# Fitting a minibinder to a DUF4286 family protein

How can a small protein cover exposed hydrophobic side chains while also satisfying the polar groups among them? That is the problem posed by our target, a DUF4286 family protein from Sphingobacterium. Its site mixes phenylalanines and methionines with acids, amides and backbone groups, which lose their hydrogen bonds to water when buried.

The target sequence is: MYLYNISILVESPVHDTFLHWLQSEWLPSIRHDVKFLKMLDTPHEGHTYCVQLVVNSENDIRIFRDDHLVALQQYIGTHYGEKVFLFDSTMEYLSGQ

The starting binder, 71 residues long, is: MITIEKVISREGNDYEVELDYDTGEVIIREIKDGKVINTLKINILQKPFYKKISAETLVSISEPIIKEVNQ

Co-folded model of the target and the binder:
């Protein structure tokens, strides 16, 4: 069982506009149960959010990337450029596996 | 090109950050008593921009994830 995490680092000047789009358009479009989290009390500049999902196989991560992550990457590239950074990571649960 | 940087987080934990500038792959290793005790691989998904992200920033976005997973 896997945790797929997407981290989104947003510069403060564009934060409110980007977050509004993310919560009103991209997040509602996702056809998977996801958790949306804000990192609190971070030492780095800007605002950091995570979108996380738990899946049974790595193939489900590939499907999620194709269905949803590509759209997020394209939108960010078109409208925000280097003002929004996007990262992903994949982790496997070890206990109860 | 692959770079390796050492970072001490705000919490005082030691990390080694390996960044592959050709792929955007980052390996973050937590070091304690000379041993790797945690590893997280992350990918920077916007390649032209990974030169603007410091090793310190990579640690600060990653450390909460590493600690939450390992509790």
């Amino acid at each position: 069982m896997y945790l797929y995490n997407i981290s989104i680092l947003v510069e403060s000047p564009v934060h409110d506009t980007f977050l509004h789009w993310l919560q009103s358009e991209w997040l509602p479009s996702i056809r998977h149960d996801v958790k949306f989290l804000k990192m609190l009390d971070t030492p780095h500049e800007g605002h950091t959010y995570c979108v996380q999902l738990v899946v049974n196989s790595e193939n489900d991560i590939r499907i999620f990337r194709d269905d949803h992550l590509v759209a997020l990457q394209q939108y960010i590239g078109t409208h925000y450029g280097e003002k929004v950074f996007l990262f992903d990571s994949t982790m496997e649960y070890l206990s109860g596996q | 090109m692959i770079t390796i940087e050492k970072v001490i987080s705000r919490e005082g934990n030691d990390y080694e950050v390996e960044l592959d500038y050709d792929t955007g792959e980052v390996i973050i290793r937590e070091i304690k008593d000379g041993k790797v005790i945690n590893t997280l691989k992350i990918n920077i998904l916007q390649k032209p921009f990974y030169k603007k992200i410091s090793a310190e920033t990579l640690v600060s976005i990653s450390e909460p994830i590493i600690k939450e997973v390992n509790q």

Each trial makes replacements in the best design so far. However plausible they seem, all the structures and binding effects here are computed, not measured.

## The target's loops and the neighbouring strand

The binder's Ser60 lies against target Pro43 and hydrogen-bonds to His44. What does Ser60 to Met do to binding?

It weakens predicted binding. Methionine keeps only the Pro43 contact, so losing the hydrogen bond is a likely cost.

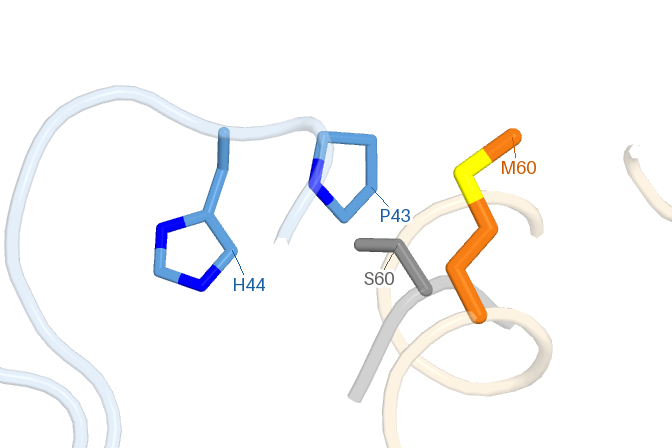
Ser60 to Met, with the old side chain gray, the new one orange, and target Pro43 and His44 blue. Only one of the repeated predictions is pictured each time, with dashes for its possible hydrogen bonds; the text goes by what most predictions agree on, which may be fewer bonds.

Binder Arg10 forms a salt bridge with target Asp41, Leu40 touches target Met91, and Ile61 meets target His44 and Phe87. Good or bad for binding: Arg10 to Glu, Leu40 to Met and Ile61 to Val?

Bad, by prediction. Met40 keeps its partner and Val61 still reaches Phe87, but Glu10 loses Asp41. Placing one acid near another may hurt, though no replacement is isolated.

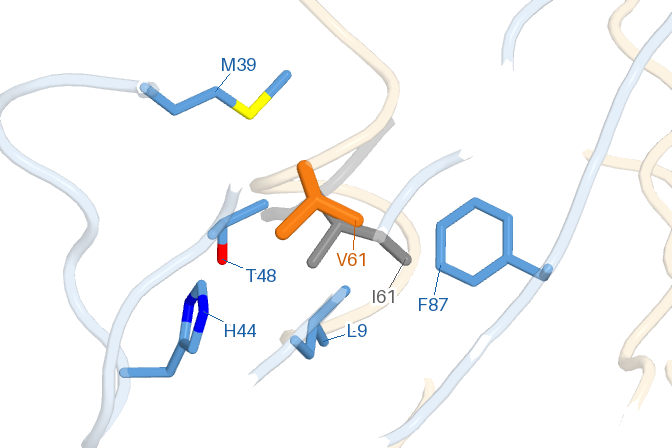
Ile61 to Val among target Met39, His44, Thr48 and Phe87.

In the binder's first helix, Phe49 rests on target Gly81, Glu82 and Phe85. Can you tell me whether Phe49 to Asn tends to improve or spoil binding?

It seems to do neither in the model, so Phe49 stays. Asparagine hydrogen-bonds to Glu82, perhaps offsetting the lost packing.

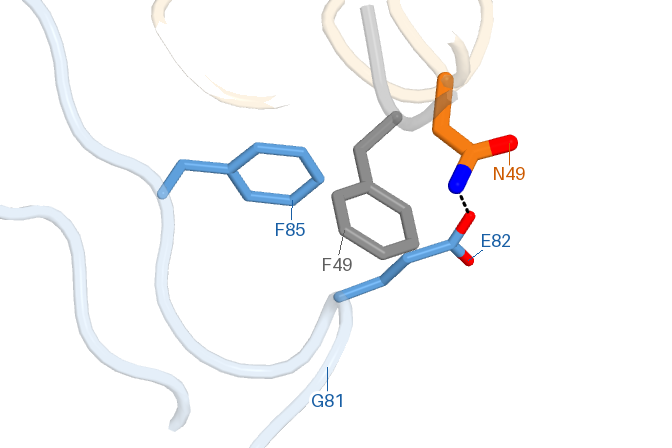
Phe49 to Asn beside target Gly81, Glu82 and Phe85.

Binder Gln46 hydrogen-bonds to the backbone of target Val84 and Leu86, while Ile53 touches target Phe85 and Phe87. Do Gln46 to Arg and Ile53 to Leu, together with Arg10 to Leu and Phe49 to Leu, outperform the best design so far?

No, predicted binding is far worse. Arg46 turns toward target Ile76 and Gly81, both Leu49 and Leu53 miss Phe85, and the Asp41 salt bridge disappears. These losses probably add up.

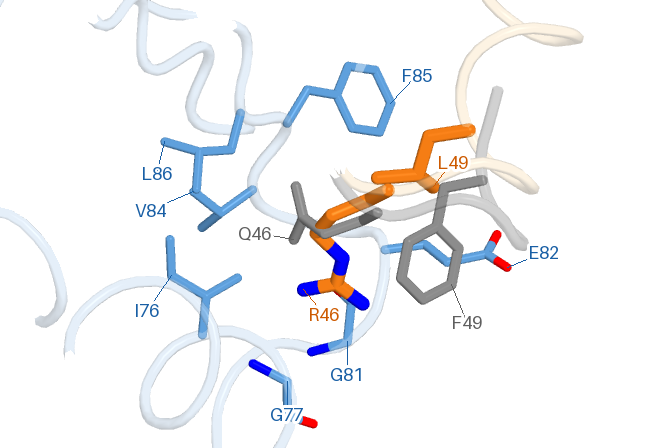
Gln46 to Arg and Phe49 to Leu near target Ile76, Gly81, Glu82, Val84, Phe85 and Leu86.

Stay with the binder residues facing target Asp41, Val84, His44 and Phe87. What do Arg10 to Lys, Gln46 to Asn, Ser60 to Val and Ile61 to Phe do to binding?

They greatly weaken it in the prediction. Asn46 preserves the backbone hydrogen bonds, but Lys10 finds no steady partner and Val60 loses His44. Phe61 reaches more of the target, yet broader contact does not rescue the set.

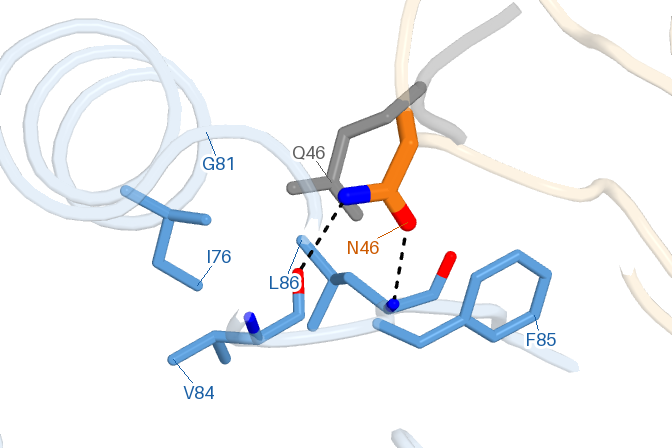
Gln46 to Asn beside target Val84, Phe85 and Leu86.

## The binder's helices and their surroundings

Glu68, in the binder's second helix, has no lasting contact with the target. Is Glu68 to Gln good or bad for binding?

Good, the model says, and it is carried forward. Gln68 hydrogen-bonds to target Gln52, and binder Ile65 gains target Asn5, although Phe49 loses its contacts. An amide can both donate and accept hydrogen bonds, which may suit this uncharged polar patch.

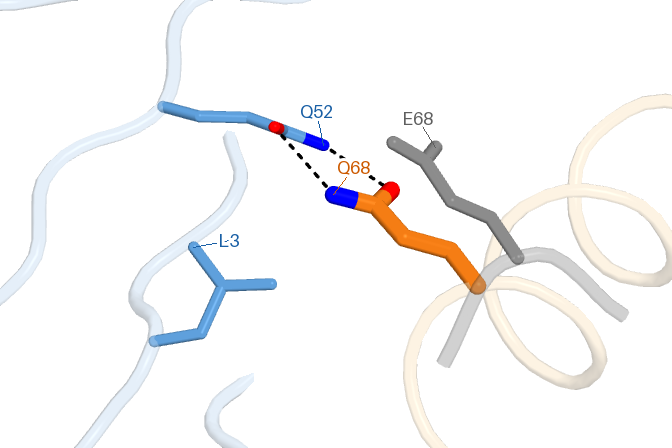
Glu68 to Gln near target Leu3 and Gln52.

Binder Tyr50 now leans on target Glu82. Would you expect Tyr50 to Leu to improve or spoil binding?

It is predicted to spoil it badly. Leucine only grazes target Phe85, and elsewhere binder Arg10 loses its salt bridge, suggesting that the whole binder shifts.

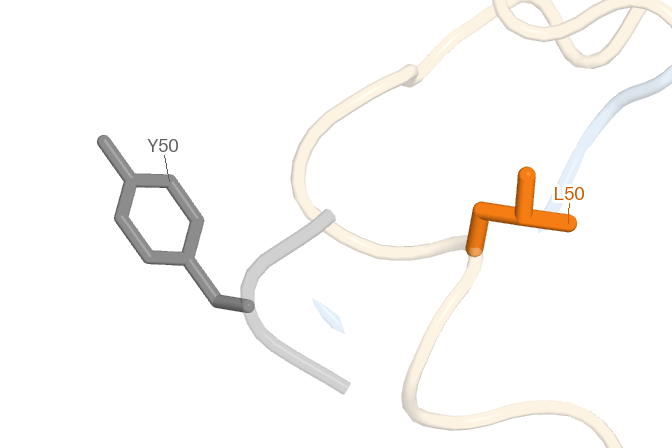
Tyr50 to Leu, with the old binder laid onto the new pose.

Next door, binder Lys51 pairs with target Glu11 and touches Phe85. Is it correct that Lys51 to Gln outperforms the best design so far?

No, computed performance is on par, and Lys51 stays. Glutamine merely brushes target Glu82 and Phe85, so this salt bridge appears dispensable.

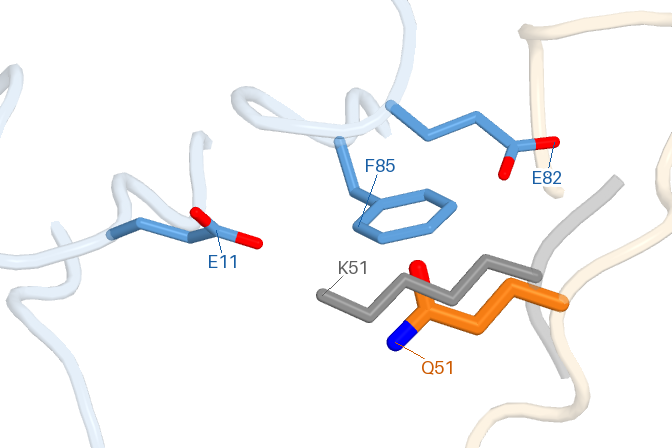
Lys51 to Gln near target Glu11, Glu82 and Phe85.

Binder Asn43 bonds to target Asp88 through both backbone and side chain, Ile65 covers target Asn5, Met39 and Met91, and Arg10 still pairs with Asp41. What do Arg10 to Trp, Asn43 to Trp and Ile65 to His do to binding?

They sharply weaken modelled binding. His65 hydrogen-bonds to target Asn5 and Gln52, but the tryptophans give up the side-chain bonds to both aspartates, which may outweigh that gain.

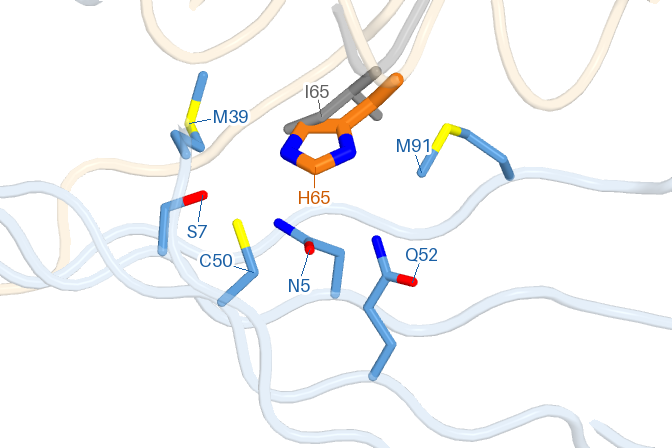
Ile65 to His among target Asn5, Met39, Cys50, Gln52 and Met91.

## The binder's fourth strand and its neighbours

Binder Leu45 nestles among target Leu69, Leu86, Phe87 and Asp88, while Pro64 touches target Met39. Good or bad: Leu45 to Ile and Pro64 to Met, along with Arg10 to Glu and Ser60 to Ala?

Very bad, as computed. Ile45 and Met64 keep the old contacts, so suspicion falls on the lost bonds to target Asp41 and His44.

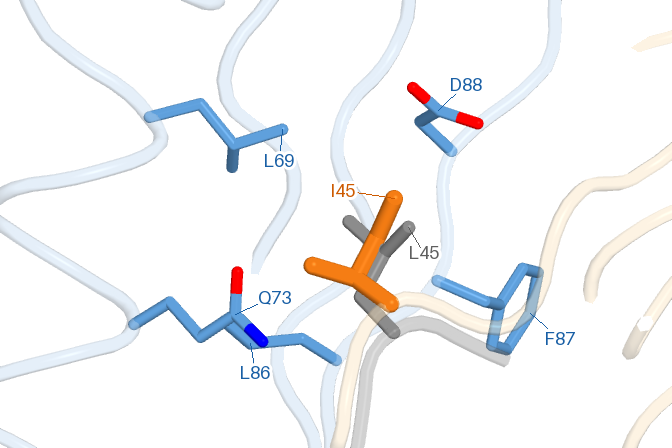
Leu45 to Ile among target Leu69, Gln73, Leu86, Phe87 and Asp88.

Binder Leu40 lies on target Met91. Could you say whether Leu40 to Ser improves or spoils binding?

It is predicted to do neither, and Leu40 stays. Serine makes no steady contact, but the binder's second helix also covers Met91, which may make the leucine redundant.

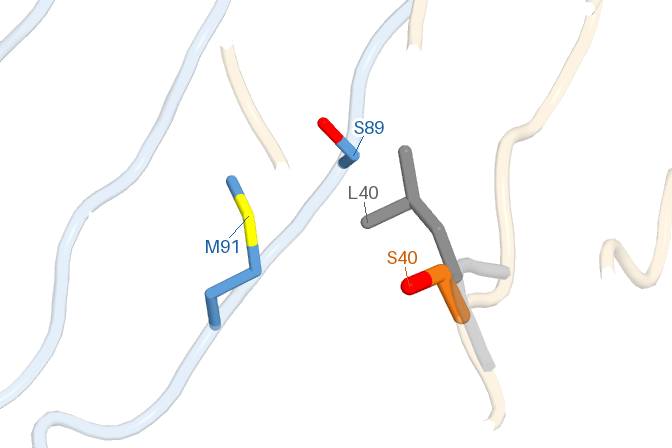
Leu40 to Ser near target Ser89 and Met91.

Binder Ile44 touches target Phe87, while Ile65 and Val69 share target Met91. Is it fair to say that Ile44 to Ala, Ile65 to Leu and Val69 to Ile outperform the best design so far?

Yes, in the prediction, and all three are kept. Ala44 still touches Phe87, Leu65 retains only target Asn5, and Ile69 extends to target Tyr93. Binder Phe49 now meets target Phe85 and Phe87. Trimming one side chain while extending another may improve the fit, but the credit belongs to the set.

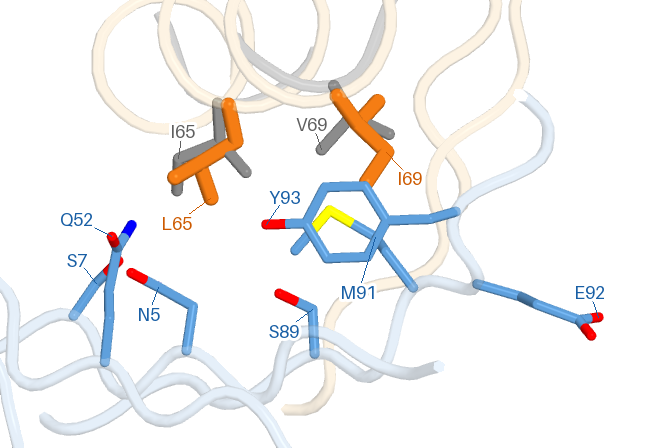
Ile65 to Leu and Val69 to Ile near target Asn5, Met91 and Tyr93.

With binder Phe49 on those rings, Asn43 at target Asp88 and Pro64 at target Met39, what do Asn43 to Tyr, Phe49 to Pro and Pro64 to Gln do?

They weaken predicted binding. Gln64 keeps Met39, but Tyr43 holds only the backbone bond and Pro49 loses touch with the target. Either loss could contribute.

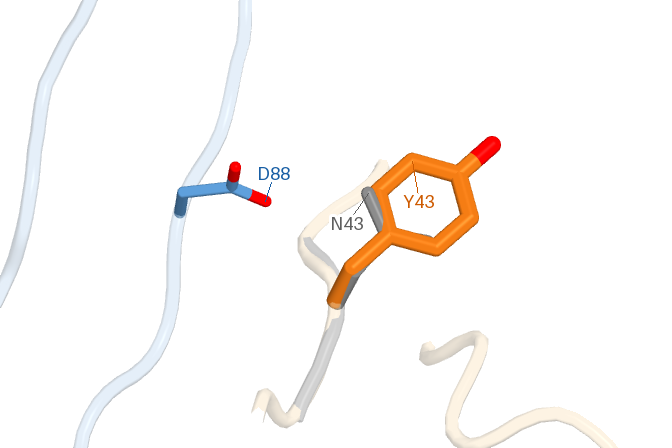
Asn43 to Tyr beside target Asp88.

Binder Lys41 skims target Asp88 and Ser89, Ile42 touches target Phe87 and Ser89, Tyr50 now lacks a steady partner, and Thr57 meets target His44. Good or bad: Lys41 to Val, Ile42 to Leu, Tyr50 to Leu and Thr57 to Ile?

Good, by prediction, and all four carry forward. Val41 remains marginal, Ile57 keeps His44, and both leucines contact Phe87, plausibly enclosing its ring better. Notice that Tyr50 to Leu fared badly alone; its effect apparently depends on the surrounding residues.

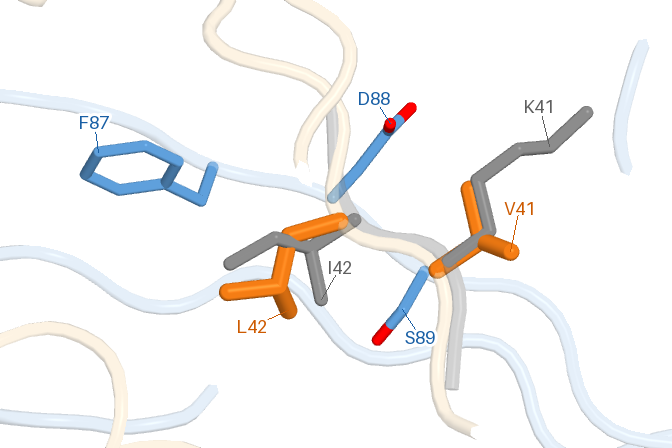
Ile42 to Leu and Lys41 to Val beside target Phe87, Asp88 and Ser89.

## The loop after the strand and the second helix

Binder Leu45 sits by target Leu69, Gln73 and Leu86, Leu50 on target Phe87, and Ile69 on target Met91 and Tyr93. Would Leu45 to Phe, Leu50 to Ala and Ile69 to Leu tend to improve or spoil binding?

They tend to spoil it in the model. Binder positions 45 and 69 keep their partners, but Ala50 no longer reaches Phe87. Lost packing there is one possible cause.

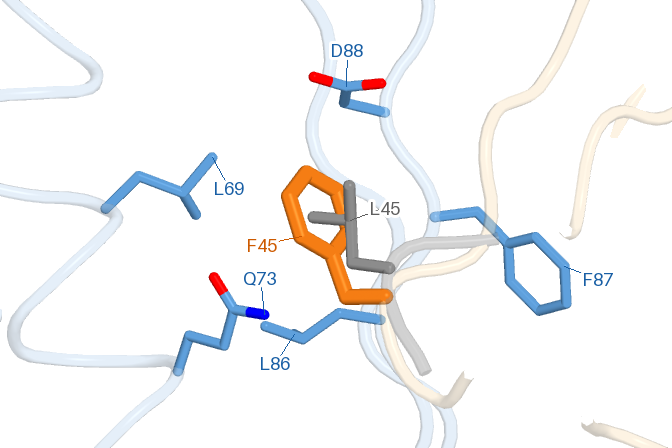
Leu45 to Phe among target Leu69, Gln73, Leu86, Phe87 and Asp88.

Binder Leu45 also pairs its backbone with target Leu86. Does Leu45 to Val alone outperform the best design so far?

No, the prediction is about level, so leucine stays. Valine preserves the pairing and most of the packing, suggesting that a smaller aliphatic group suffices.

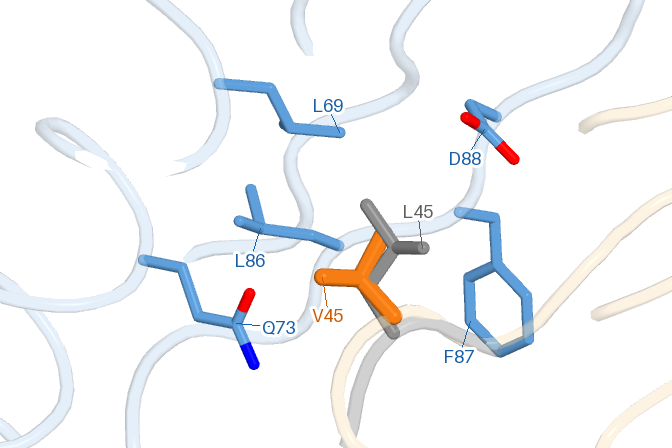
Leu45 to Val among target Leu69, Gln73, Leu86, Phe87 and Asp88.

Binder Gln46 bonds to the target backbone and touches Phe85, while Ser60, Leu65 and Gln68 meet target His44, Asn5 and Gln52, respectively. What do Gln46 to Asn, Ser60 to Asn, Leu65 to Phe and Gln68 to Lys do to binding?

They greatly weaken computed binding. Both asparagines keep the hydrogen bonds, but Asn46 leaves Phe85 and Lys68 loses Gln52. Phe65 reaches target Met39 and Cys50 as binder Ile61 loses Met39 and Phe87, so the larger ring may displace the helix.

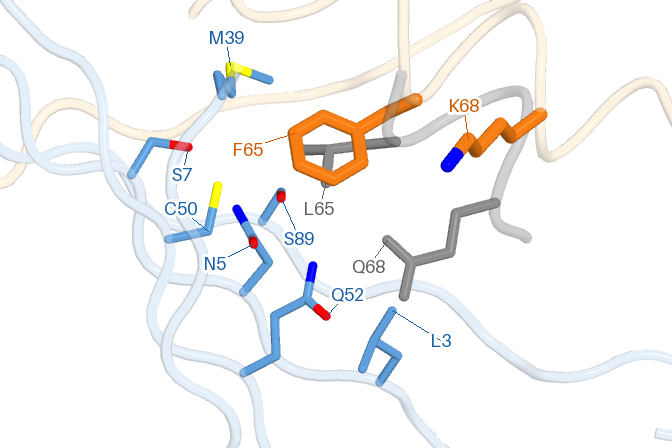
Leu65 to Phe and Gln68 to Lys near target Asn5, Met39, Cys50 and Gln52.

## The whole interface

The best design overall combines Glu68 to Gln with the replacements kept at positions 44, 65 and 69, and at 41, 42, 50 and 57. It is predicted to bind far better than the start, and its interface is modelled with confidence.

Its sequence is: MITIEKVISREGNDYEVELDYDTGEVIIREIKDGKVINTLVLNALQKPFLKKISAEILVSISEPLIKQINQ

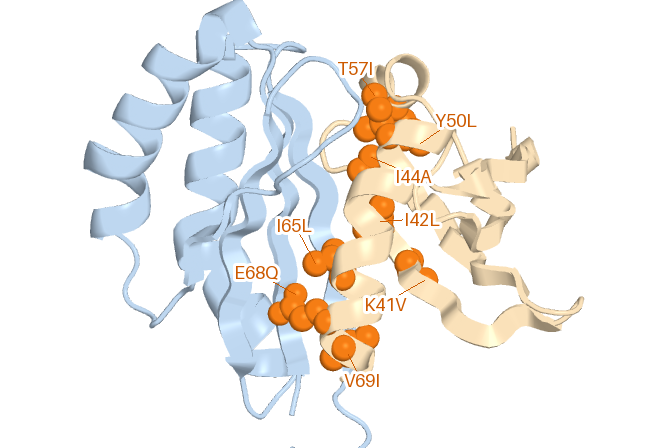
The final complex, with the target pale blue, the binder pale orange and side chains that differ from the start as orange spheres.

So what does this target want? The predictions favor backbone pairing from binder positions 43 and 45 to target Asp88 and Leu86, with leucine or valine at 45 and Gln46 reaching the target backbone. They favor aliphatic side chains at binder positions 42, 44, 50, 53, 58 and 61 around target Phe87, and Ile69 over target Met91 and Tyr93, though that evidence comes from grouped replacements.

At the polar margins, single replacements favor a neutral amide at binder position 68, facing target Gln52, and serine over methionine at 60, facing target His44. Binder positions 40, 49 and 51 each tolerate a polar substitute. The predictions discourage replacing Arg10 near target Asp41, changing Gln46, or putting aromatic rings at 43, 45, 61 or 65: every such variant fares worse, although always in company with other replacements.